# Reading a nanobody interface on a Trk potassium uptake protein

The target is a Trk system potassium uptake protein from Halobacteria, possibly just one domain of it. The binder is a 121-residue nanobody, numbered sequentially.

Target sequence: MSETGHIVIAGGGRVGRRVASRFADGGVEVTVIERNLDGVSETEDGIEYIEGDATRPSILRQAVTDETTRLGALTDRGDTNLAICMAAKQLYPDIRTVARIADEDGDEYTEYVDDVFFPERASIKAAVNALAGSDIRTLEGVTGDIEVFDVRVDYEAPAAGEVVADALPEGSVVISQSDGDVTVQHSTKLVGGRRYLVAADREVAGEVLKQLQGED

Starting nanobody: EVQLVESGGGTVQPGGSLRLSCEVSGTISGILLAGWDRQAPGKQRELVATILKNGFALYADSVKGRFAISRDKDKNTVYLEMNNLKPEDTAVYYCDVIAFLPGELDTERSWGQGTQVTVSS

The target site combines helical residues, including L82, A83, M86, Y109 and Y112, with charged ones such as R56, R77 and D79. All structures and binding effects here are computed, not measured, and may be mistaken. Each mutant is built on and compared with the baseline, the best design so far.

## Mutant 1

Q: What do K53R in CDR2, with D96E and F100G in CDR3, do?

A: Predicted binding is much weaker, and no reliable pose emerges. Binder K53 and F100 only graze the target, but D96 forms a salt bridge with target R77. A longer glutamate might misplace that charge, though any of the three could be responsible.

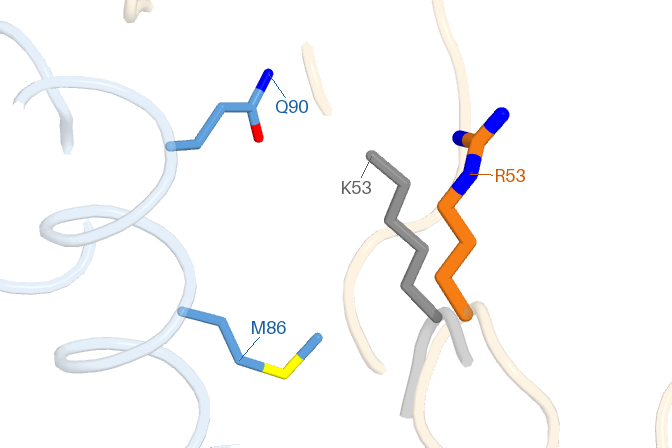
K53R laid onto the baseline pose near target M86 and Q90, with the old side chain gray, the new one orange and target residues blue. In every panel, a dashed line is a polar contact in that particular model; the discussion ignores those that don't recur across predictions.

## Mutant 2

Q: What follows from R109N in CDR3?

A: Predicted affinity is far lower, with no trustworthy pose. Binder R109 hydrogen-bonds to target T80 despite lying near the like-charged target R77. Asparagine is shorter and neutral, so arginine's reach or charge probably outweighs that repulsion.

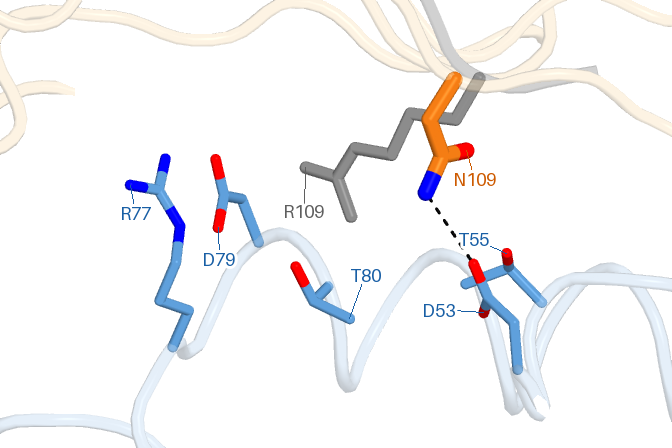
R109N with target D53, T55, R77, D79 and T80.

## Mutant 3

Q: How does F56L in CDR2 fare?

A: Predicted binding is stronger, and this mutant becomes the baseline. Leucine keeps phenylalanine's packing against target E108, Y109 and Y112 but leaves L82. Binder L47 now reaches target R77 and binder L52 reaches target A83, while binder D106 stops packing against target R56. The smaller side chain may let its neighbours settle better.

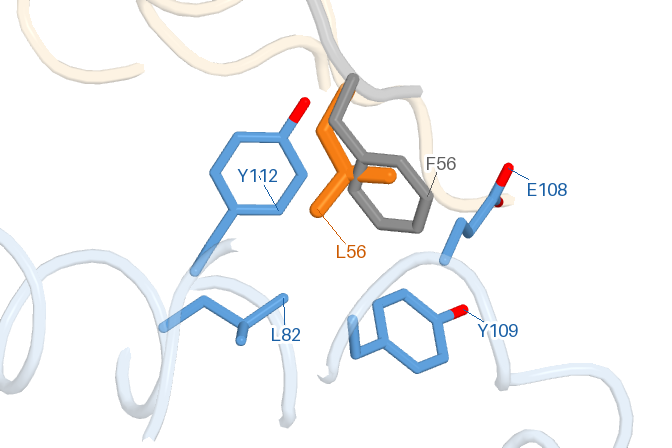
F56L with target L82, E108, Y109 and Y112.

## Mutant 4

Q: What is the effect of K53Q in CDR2?

A: Predicted affinity is about the same, so the baseline stays. Lysine, in the current baseline, and glutamine both hydrogen-bond to target Q90, suggesting that the positive charge is dispensable.

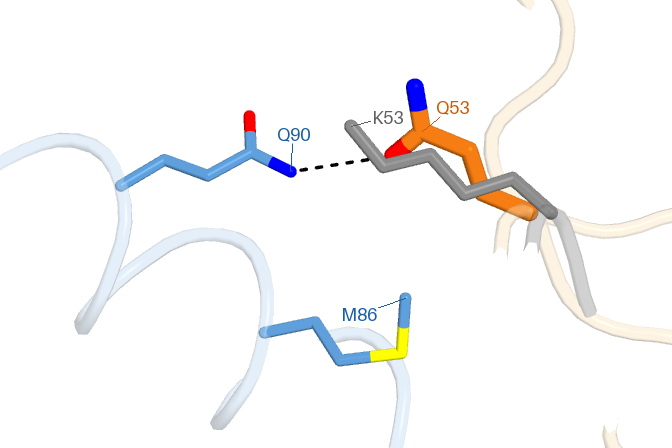
K53Q with target M86 and Q90.

## Mutant 5

Q: What happens with N54F in CDR2, plus I98N and F100H in CDR3?

A: The mutant has much weaker predicted binding and cannot be placed with confidence. Binder N54 lies against target M86 and Y112, I98 rests on target T55, and F100 skims target Q90. Crowding at 54 or lost nonpolar contact at 98 is plausible, but neither is tested alone.

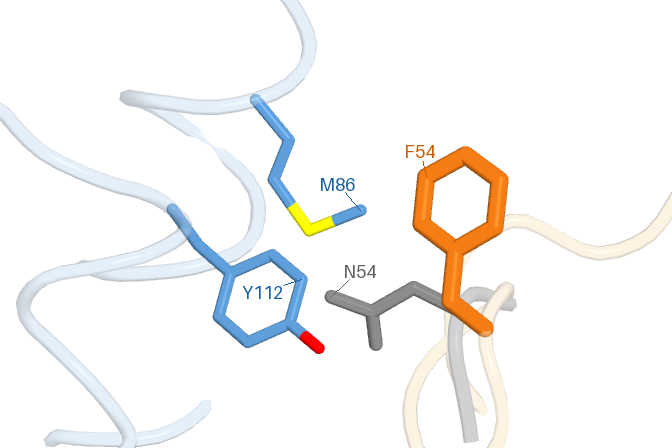
N54F laid onto the baseline pose near target M86 and Y112.

## Mutant 6

Q: How do N54L and L58N in CDR2 combine with D96E in CDR3?

A: Predicted affinity falls sharply, leaving no dependable pose. Binder L58 packs against target D79, L82 and Y109, and a polar asparagine may suit that partly hydrophobic patch poorly. The mutant also alters binder N54, beside target M86, and the salt-bridging D96, so the cause stays open.

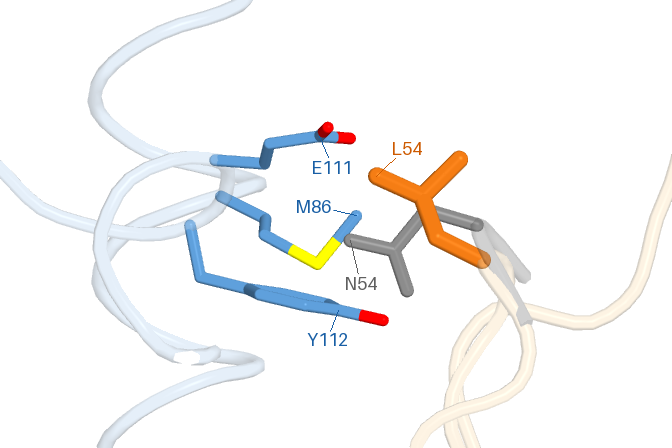
N54L with target M86, E111 and Y112.

## Mutant 7

Q: What comes of L33A in CDR1, with D96N and T107A in CDR3?

A: Binding is predicted to be far weaker, and the pose is uncertain. Binder L33 rests on target D79, D96 pairs with target R77, and T107 touches target P57 while hydrogen-bonding to target T55's backbone. The alanines trim contacting side chains and asparagine removes a charge, so several losses may add up.

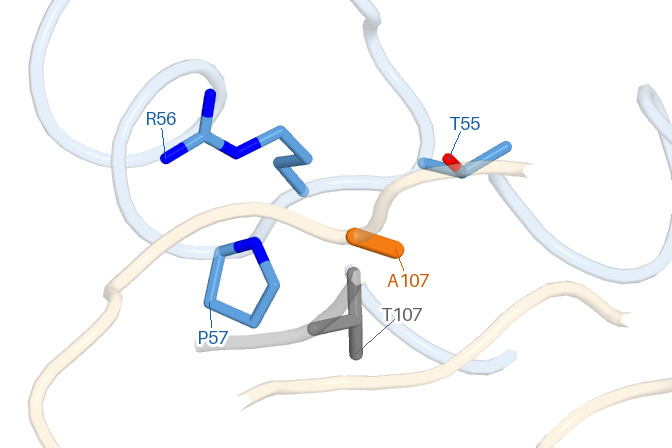
T107A laid onto the baseline pose near target T55, R56 and P57.

## Mutant 8

Q: What do L32F in CDR1, with L52F and L58I in CDR2, do?

A: Predicted binding is essentially unchanged, and the baseline stands. Binder F32 adds target M86 to its A83 contact, F52 adds target D79, and I58 keeps leucine's partners. However, binder L33 leaves target D79 and binder N54 leaves target M86. The larger rings may simply take over contacts from their neighbours.

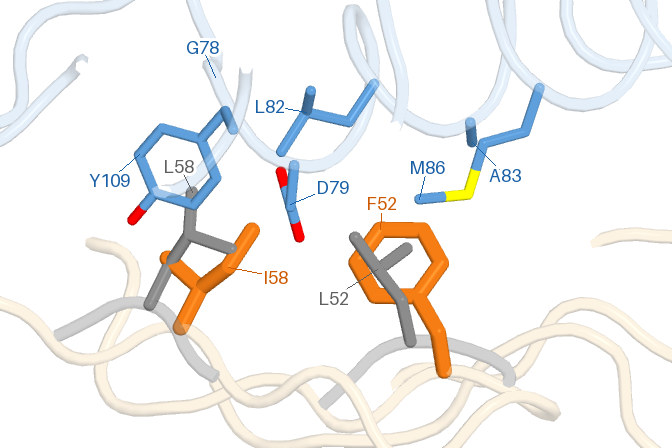
L52F and L58I with target G78, D79, L82, A83, M86 and Y109.

## Mutant 9

Q: What results from L32F in CDR1, N54V in CDR2 and F100W in CDR3?

A: Predicted affinity is higher, and all three substitutions enter the baseline. Binder F32 spreads from target A83 to M86 and A87. W100 packs against target P57 and Q90, where phenylalanine only brushed Q90. V54 gives up asparagine's contacts with target M86 and Y112, which binder L56 and K53 respectively pick up.

Broader aromatic coverage of the helices is a plausible explanation, but no single substitution can be credited, and L32F also appears in mutant 8 without a net gain.

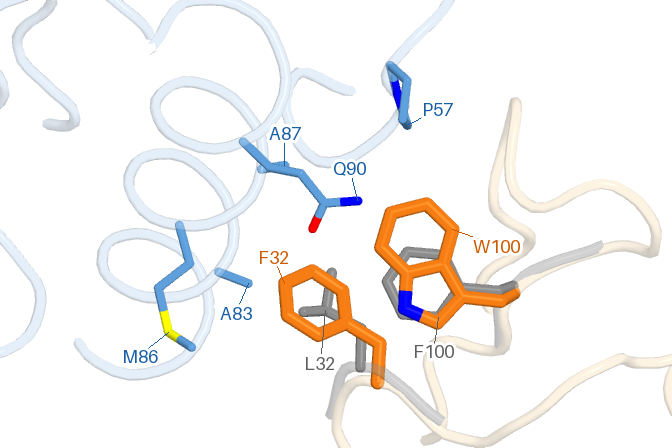
L32F and F100W with target P57, A83, M86, A87 and Q90.

## Mutant 10

Q: How do L52F, L56P and A57I, all in CDR2, fare?

A: Predicted affinity holds about level, so none is kept. Binder F52 gains target M86, while P56 loses it but retains target Y109 and Y112. Like alanine, I57 makes only glancing contact. Binder L33 and K53 also lose packing, so gains and losses may cancel.

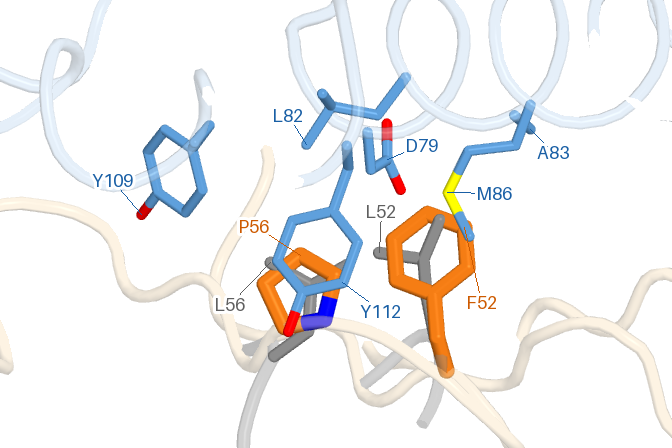
L52F and L56P with target D79, L82, A83, M86, Y109 and Y112.

## Mutant 11

Q: What follows from L58P in CDR2, with I98L and R109P in CDR3?

A: Much weaker binding is predicted, without a credible pose. Binder L58 covers target G78, D79, L82 and Y109, and I98 touches target T55. Proline at 109 cannot make arginine's hydrogen bond to target T80, and either proline could distort the backbone. The result agrees with mutant 2, though it isolates nothing.

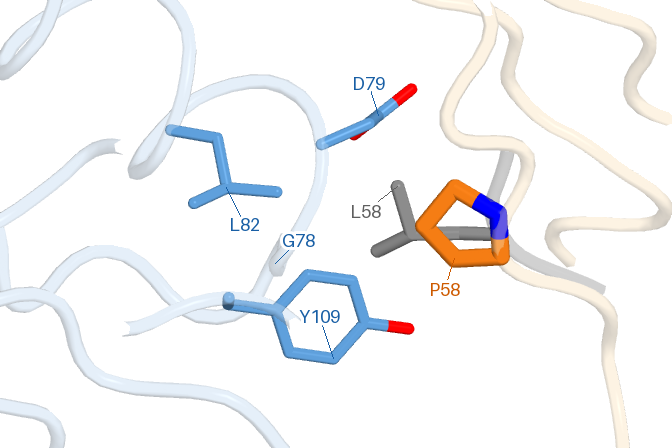
L58P laid onto the baseline pose near target G78, D79, L82 and Y109.

## Mutant 12

Q: What happens with A57R and L58H in CDR2, plus D106V in CDR3?

A: Predicted affinity is much lower, and placement is unreliable. Binder D106 forms a salt bridge with target R56 and hydrogen-bonds to target S58, which valine's side chain cannot do. Histidine also puts a polar ring on binder L58's packing surface, and arginine adds bulk where A57 hardly meets the target. Any could contribute.

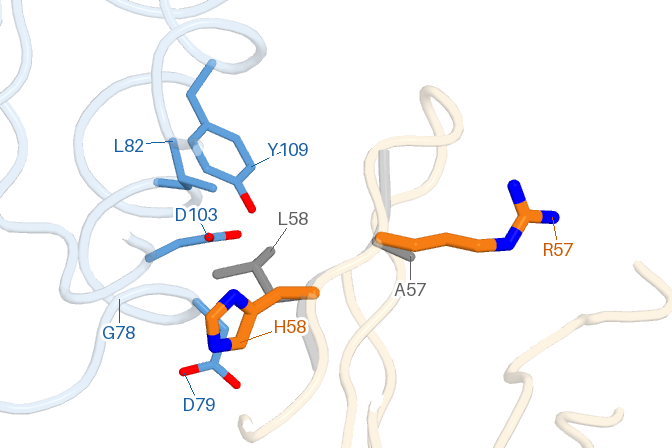
L58H and A57R laid onto the baseline pose near target G78, D79, L82, D103 and Y109.

## Mutant 13

Q: What is the effect of E104V in CDR3?

A: Predicted binding hardly moves, and the baseline remains. Neither glutamate nor valine touches the target consistently, which probably explains the tolerance. Elsewhere, binder L105 gains target L91 and binder L56 loses target M86.

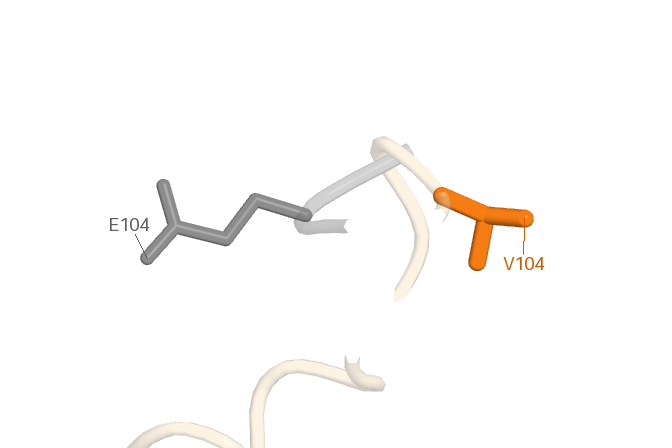
E104V, with the old binder laid onto the new pose and no target residue close enough to draw.

## Mutant 14

Q: What does L56P in CDR2 do on its own?

A: Predicted affinity is comparable, so leucine stays. Proline leaves target M86 and Y112 but packs against E108 and Y109, with a backbone hydrogen bond to Y109. Binder V54 takes over the vacated contacts, perhaps compensating.

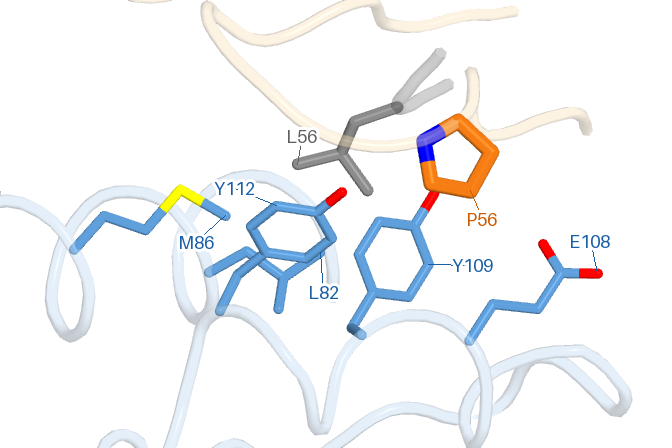
L56P with target L82, M86, E108, Y109 and Y112.

## Mutant 15

Q: What comes of F32H in CDR1, L52F in CDR2 and D106L in CDR3?

A: Predicted binding is far weaker, and the baseline is retained. Binder H32 only grazes target A83 and M86, where phenylalanine packed. L106 touches target P57 but loses the salt bridge to target R56 and the hydrogen bonds to S58. Binder F52 adds target D79 and M86. Since L52F appears in two mutants with little net change, the other substitutions are likelier causes.

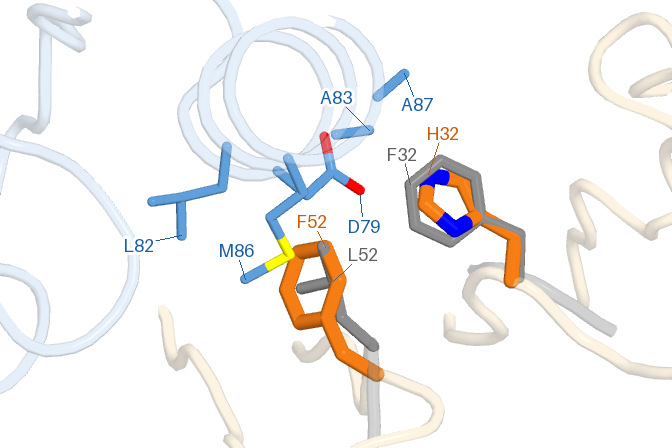
L52F and F32H with target D79, L82, A83, M86 and A87.

## The resulting design

The best design is mutant 9, carrying L32F, N54V, F56L and F100W. Its predicted binding is stronger than the starting nanobody's, and the modelled interface is moderately confident.

Final sequence: EVQLVESGGGTVQPGGSLRLSCEVSGTISGIFLAGWDRQAPGKQRELVATILKVGLALYADSVKGRFAISRDKDKNTVYLEMNNLKPEDTAVYYCDVIAWLPGELDTERSWGQGTQVTVSS

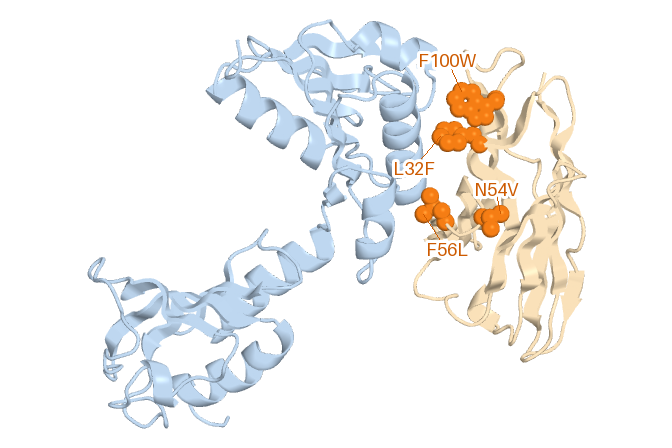
The final complex, with the target pale blue, the binder pale orange and side chains that differ from the start as orange spheres.

## What this target wants

The predictions favor hydrophobic coverage of the helices around target L82, A83, M86, Y109 and Y112. At binder position 56, leucine does better than phenylalanine, and proline about matches leucine. Position 58 appears to suit leucine or isoleucine, and 52 takes leucine or phenylalanine. Large aromatics at 32 and 100 are favored as a package with V54.

They also favor keeping the polar contacts of CDR3: binder R109 with target T80, binder D96 with target R77, and binder D106 with target R56 and S58. Only R109 is tested alone. Binder positions 53 and 104 tolerate glutamine and valine respectively.

The predictions argue against replacing R109 and, less directly, against altering D96, making 106 hydrophobic, or putting polar residues at 32 or 58 or proline at 58. Added bulk brings no predicted benefit when it merely takes over a neighbour's contacts.